User: The target is a bacterial PIN domain-containing protein.

Target sequence: MTYLLDTHALLWALTDPSRLGPHAHEVLVNRSSSIVVSAVTAWEIATKHRLGKLPQADALLGAYGRHLDRLGAERLPVSEEHALLAGRLDWAHRDPFDRMLAAQAILESLTLVTADEAFTSLPGITLLW

Starting binder: KSRYIADRVEDLQMQVFGIEIHIDKNPDAVSDENKARLQELAARAKAHAEGDPSEAEVDELEEELNELEEKVKAEIAAN

Predicted complex (target, then binder):
Amino acid sequence: MTYLLDTHALLWALTDPSRLGPHAHEVLVNRSSSIVVSAVTAWEIATKHRLGKLPQADALLGAYGRHLDRLGAERLPVSEEHALLAGRLDWAHRDPFDRMLAAQAILESLTLVTADEAFTSLPGITLLW
Amino acid sequence: KSRYIADRVEDLQMQVFGIEIHIDKNPDAVSDENKARLQELAARAKAHAEGDPSEAEVDELEEELNELEEKVKAEIAAN
């Protein structure tokens, strides 16, 4: 089974794993787990940093690849199919980062690791926390 | 600075970021005093990353960050 981290799941995994839900924590400590991190998450963190919302994200952004390598994370680029579905989802949730993660989870058959209840209203997505 | 010291400073910068995430998730629960303390310690961590700190200076920063993290978590838990 392959797991896509949402942005906050990645941030907790790198900074304070005790804040992960018990199932998310179990997935991340298991070396047999296939962990995926989207390019969308890099875009979200860099955007929040530029806007002054996470000024200390410099610590992560300066060595982003190394931190993902330490997690054993596979990187998922954004495709046209991902972007088209993200824009077309019949979902009231407007956050473009979340819409992209949802589209990628659906199209790539990934379990989305998230605490955000907004995703529970989406059919066809598997969630874990 | 040695690889050991550089690795420790990087870990402290990630701890600073972790405390920031806690505050971002609970902004009303954390005192202005502890928010300001984070800014002070973040500046010291950045200076250590750019400079050549002694092991004692890194030990001191680590102790202060651990103390701040406990205070922030306690404020969040009390809310």

Expert: All structures and binding effects here are computed, not measured.

User: What does the binder replacement F17H do?

Expert: F17 rests against target L11, L54, Q56, A57 and L60. The mutant comes out far behind in the prediction, so the starting binder remains the template. No reliable pose emerges, but histidine is probably too polar for this leucine-rich patch.

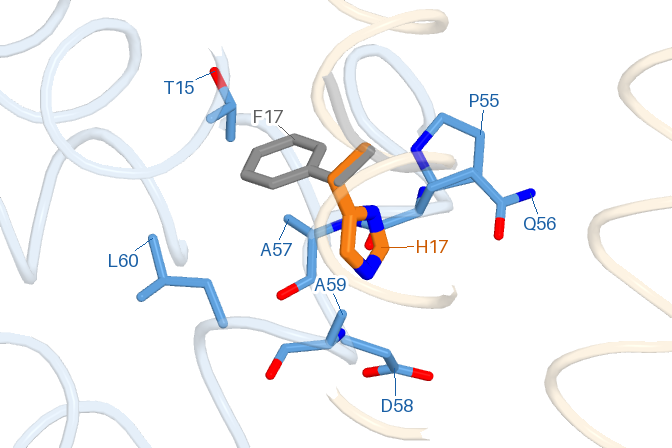
F17H overlaid on the earlier pose near target Q56, A57 and L60, with the old side chain gray, the new orange and target residues blue. Only one of the repeated predictions is pictured each time, with dashes for its possible hydrogen bonds; the discussion ignores those that don't recur across predictions.

User: And I21L?

Expert: I21, on the binder's first helix, touches target L11, W12 and T15. The modelled interface improves, and this mutant becomes the template. Leucine meets the same residues, so its different branching may simply fit better. Binder Q13 also takes over from M14 against target A59.

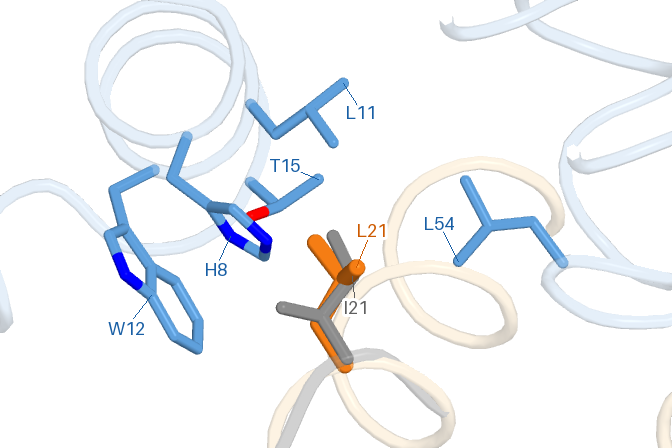
I21L beside target L11, W12 and T15.

User: How about E20H with H22Q?

Expert: E20 lies along the target's L54–Q56 loop, hydrogen-bonding to the Q56 backbone. H22 touches target W12 and R19 and hydrogen-bonds to D16. The pair is predicted to impair binding severely. H20 retains only Q56, while Q22 bonds to R19 instead of D16. Either loss could be responsible.

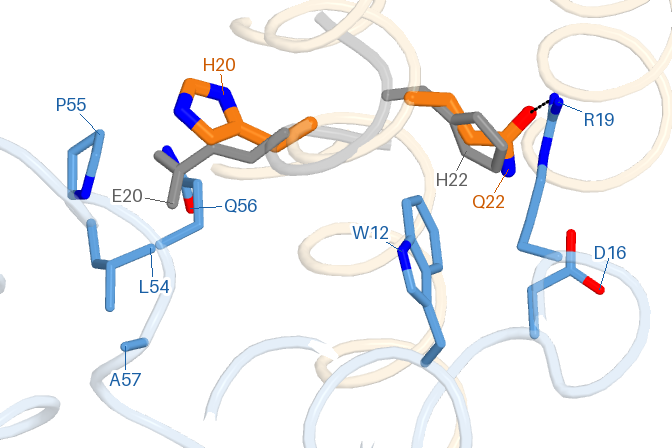
E20H and H22Q with target D16, R19 and Q56.

User: What happens with L21W and H22R?

Expert: L21 meets target L11, W12 and T15, while H22 engages W12, D16 and R19. This is a much poorer predicted binder. W21 trades T15 for target H8 and L54. R22 leaves W12 and forms a salt bridge with D16, which binder K73 loses. Crowding or the disturbed D16 pairing may explain it.

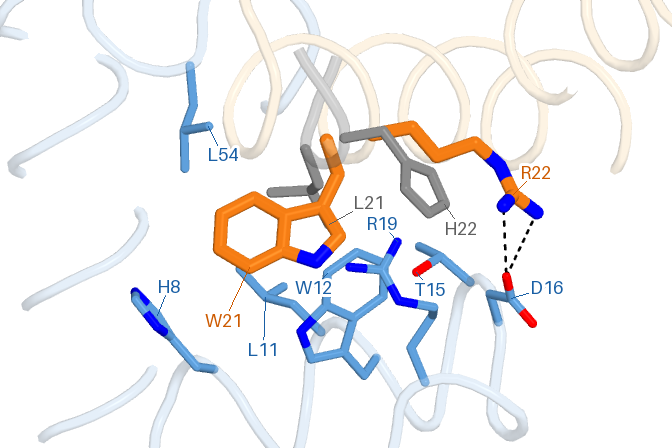
L21W and H22R among target H8, W12, D16 and L54.

User: And E10Y with L38F?

Expert: E10 forms a salt bridge with target R66 and a hydrogen bond with H67; L38, on the second helix, has no lasting target contact. The replacements are predicted to stabilize the complex, and both enter the template. Y10 lies against target A59, A63 and H67, hydrogen-bonding to H67 and the A59 backbone, while F38 reaches Q56. Added packing at either site may outweigh the lost bridge.

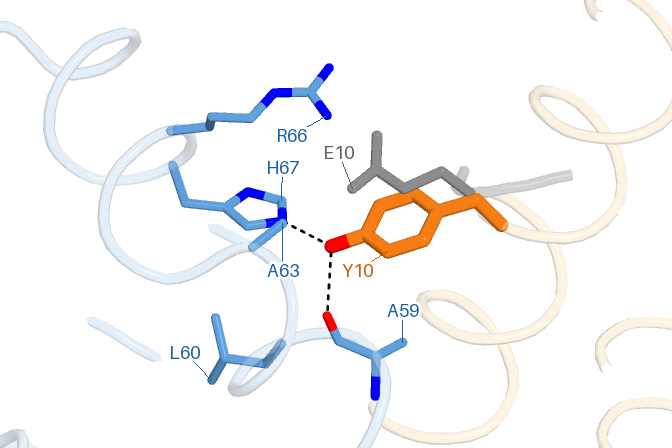
E10Y near target A59, A63, R66 and H67.

User: What about E20Y with H22Q?

Expert: E20 still bonds to the target's Q56 backbone, and H22 to D16. The modelled interface deteriorates sharply. Y20 stays along the loop, bonding to the K53 backbone, but Q22 keeps only target W12. Both Q22 mutants lose the D16 bond, which suggests it matters, though neither isolates it.

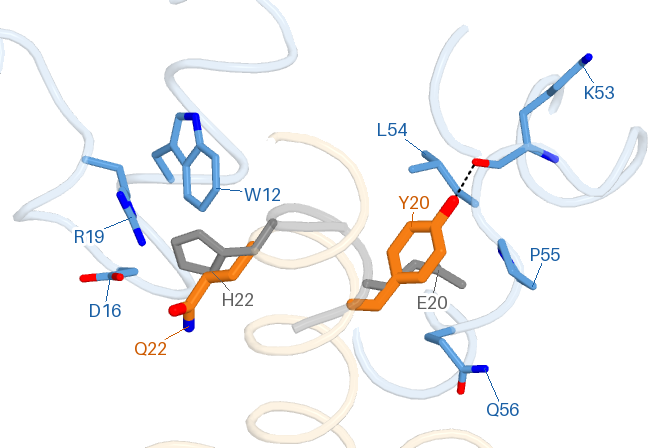
E20Y and H22Q with target W12, D16, K53 and Q56.

User: How do L21W and A42L fare?

Expert: L21 sits against target L11, W12 and T15; A42, on the second helix, grazes Q56. Together they are predicted to destabilize the complex greatly, and no dependable pose remains. With both W21 mutants faring badly, tryptophan may be too bulky here, although A42L could contribute.

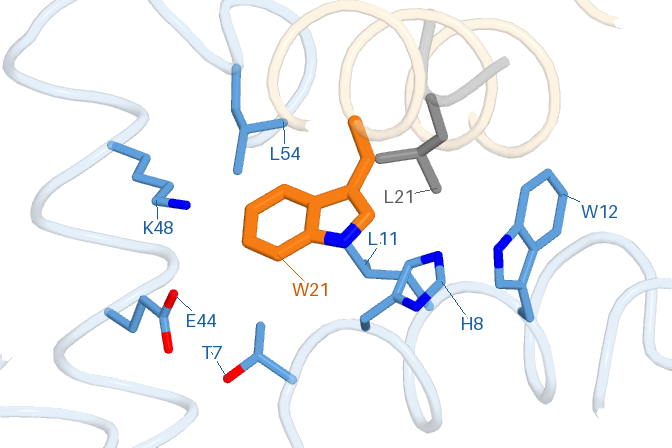
L21W near target H8, L11, W12 and L54.

User: And M14R with K25T?

Expert: M14 contacts target A59, L60 and H67, and K25 touches H8. In the prediction, this mutant falls far behind the template. The binder shifts to another pose, with R14 bonding to the backbones of target L28, N30, S33 and L71, and T25 meeting target P17 and H25. Plausibly, methionine's largely nonpolar site cannot accommodate a charge.

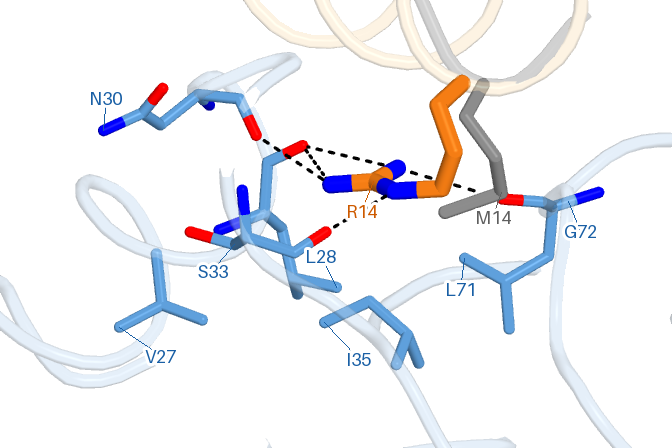
M14R near target L28, N30, S33 and L71, with the old binder overlaid on the new pose.

User: What do E20W and N26W do?

Expert: E20 follows target L54, P55 and Q56, while N26, in a binder loop, has no consistent partner. The mutant is a better predicted binder and becomes the template. W20 gives up the backbone bond but spans K53 through Q56. W26 covers target W12 and R19, and binder H22 gains a hydrogen bond to R19. Either broad ring may help by burying more surface.

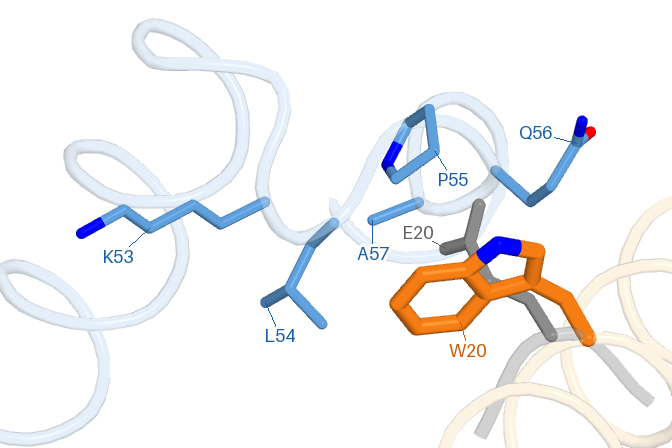
E20W along target K53, L54, P55 and Q56.

User: How about V16A with W26Y?

Expert: V16 touches target Q56, and W26 leans on W12 and R19. These replacements are predicted to impair binding. A16 loses its contact and Y26 merely brushes R19, so both smaller side chains seem to sacrifice useful packing.

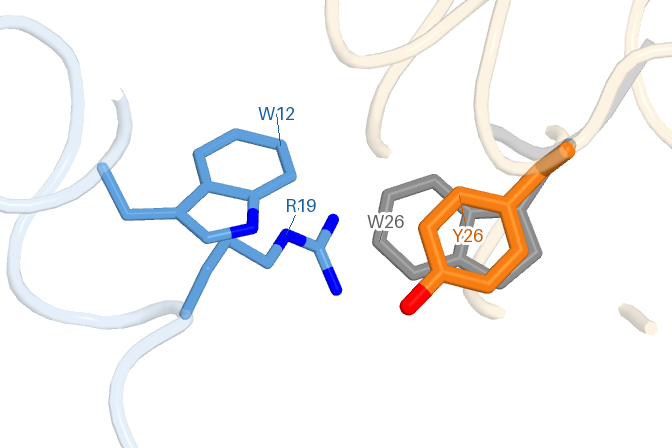
W26Y beside target W12 and R19.

User: And F17V with K73R?

Expert: F17 contacts target L11, T15, L54, Q56, A57 and L60; K73, on the third helix, pairs with D16. The mutant comes out behind in the prediction. V17 reaches only T15 and L54, probably underfilling the patch. R73 keeps the salt bridge but brings its positive charge near target R19, another possible cost.

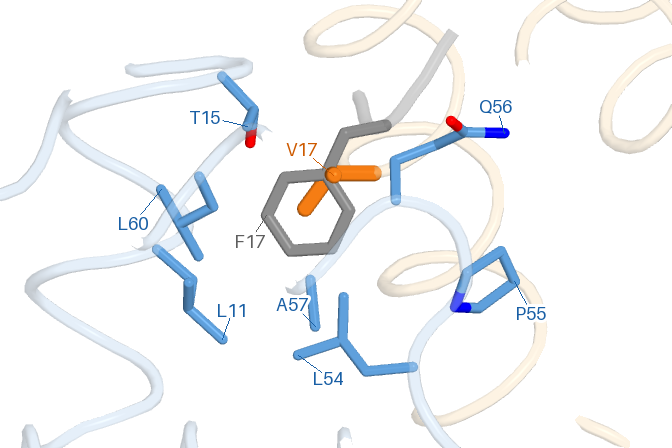
F17V among target L11, T15, L54 and L60.

User: What happens with W20Y and H22N?

Expert: W20 covers target K53 through Q56, and H22 hydrogen-bonds to D16 and R19 beside W12. Predicted binding is about the same, so the template stays. Y20 follows the loop and bonds to the K53 backbone, while N22 preserves the bonds to D16 and R19. Tolerance of Y20 here points toward Q22 as the earlier problem, although the template has since changed.

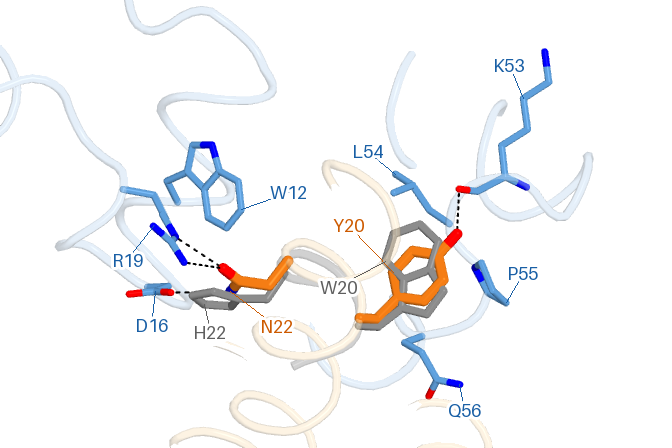
W20Y and H22N with target D16, R19, K53 and P55.

User: What about L21F?

Expert: L21 nestles against target L11, W12 and T15. The mutant comes out roughly level in the prediction, and leucine is retained. F21 exchanges T15 for target H8, so the site apparently accepts a single ring without benefiting from it.

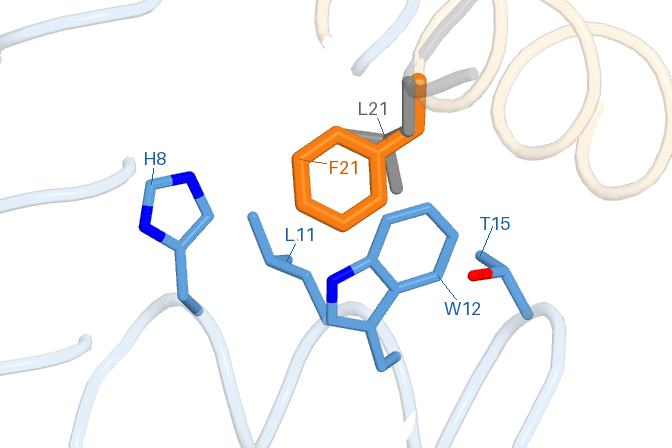
L21F beside target H8, L11, W12 and T15.

User: And Y10E with F17L?

Expert: Y10 touches target A59, A63 and H67, while F17 occupies the patch around L11, L54 and L60. This mutant comes out ahead in the prediction and is the new template. E10 regains the R66 salt bridge, and L17 contacts target T15, Q56 and L60. Binder D11 now pairs with target R70, though binder W26 loses W12. Charge pairing, leucine's fit or both may help. Since glutamate returns successfully, the earlier gain need not have come from Y10.

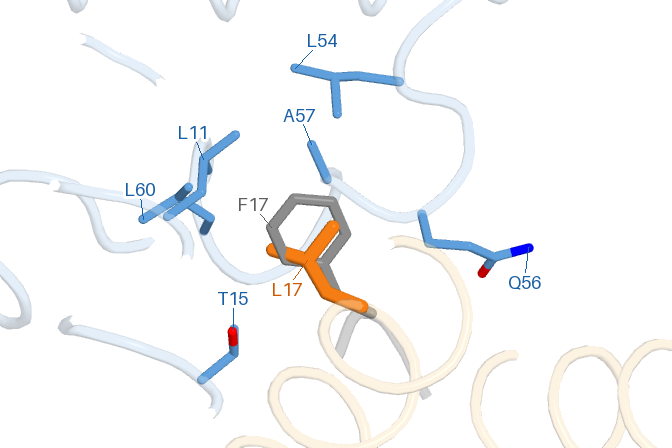
F17L among target T15, Q56 and L60.

User: What does R3M do?

Expert: R3, early in the first helix, makes no sustained target contact. The modelled interface is essentially unchanged, and the template keeps R3. M3 finds no partner either, presumably because it lies outside the binding surface.

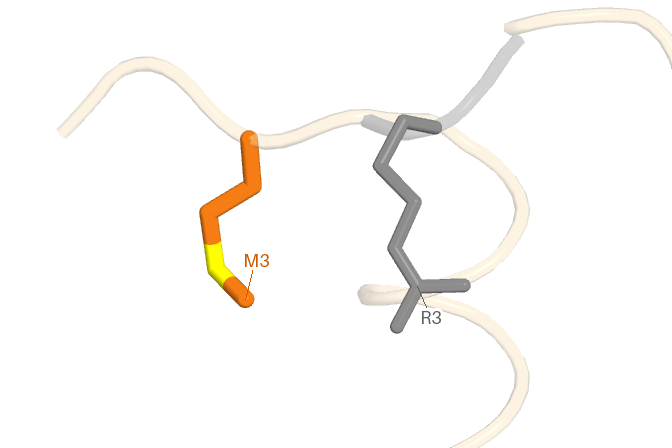
R3M with the old binder overlaid on the new pose and no target residue near enough to draw.

User: How about Q13I with K73D?

Expert: Q13 touches target A59, and K73 forms a salt bridge with D16. The pair is predicted to destabilize the complex strongly. I13 still meets A59, but D73 places a negative charge near D16, despite pairing with target R19. Binder V16 also loses Q56. Repulsion is a likely cause, though Q13I may share the blame.

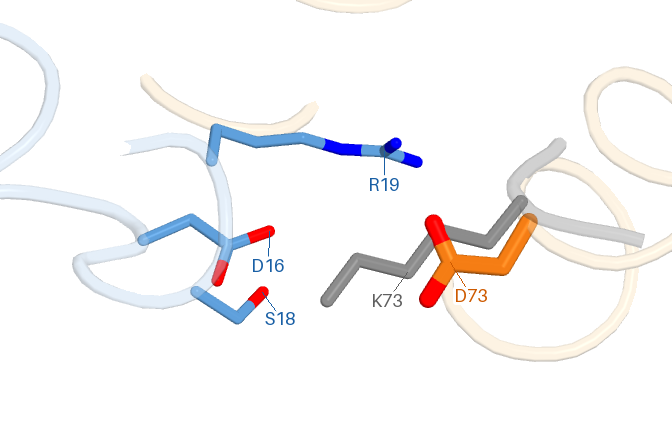
K73D near target D16, S18 and R19.

User: Which design ranks highest overall?

Expert: It is the template carrying F17L, E20W, I21L, N26W and L38F, a far better predicted binder than the start, with a confidently modelled interface.

Its sequence: KSRYIADRVEDLQMQVLGIWLHIDKWPDAVSDENKARFQELAARAKAHAEGDPSEAEVDELEEELNELEEKVKAEIAAN

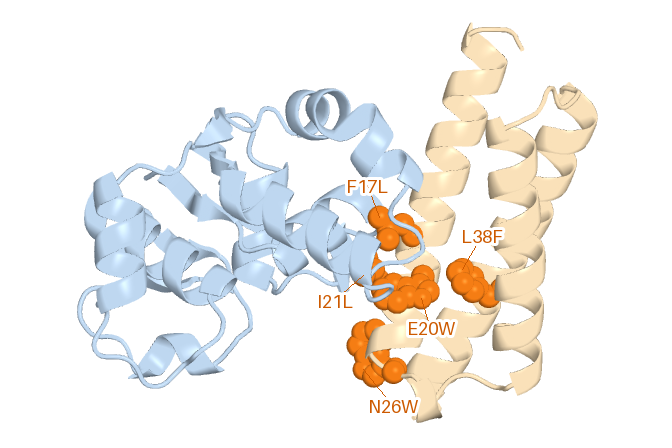
The whole final complex, with the target pale blue, the binder pale orange and side chains that differ from the start as orange spheres.

User: What does this target want from a binder?

Expert: The predictions favor a hydrophobic face on the first helix: methionine at 14 against target L14, L60 and H67, leucine or phenylalanine at 17 by L60, and either of those at 21 against L11 and W12. Tryptophan or tyrosine at 20 suits the target's K53–Q56 loop, with binder V16 and F38 also touching Q56 and binder W26 covering R19.

Around that face, they favor complementary polar groups: acids at 10 and 11 for target R66 and R70, histidine or asparagine at 22 bonding to D16 and R19, and lysine at 73 for D16.

They argue against histidine at 17. Less certainly, because these replacements come paired with others, they disfavor arginine at 14, valine at 17, histidine at 20, tryptophan at 21, glutamine or arginine at 22, smaller side chains at 16 and 26, and aspartate at 73.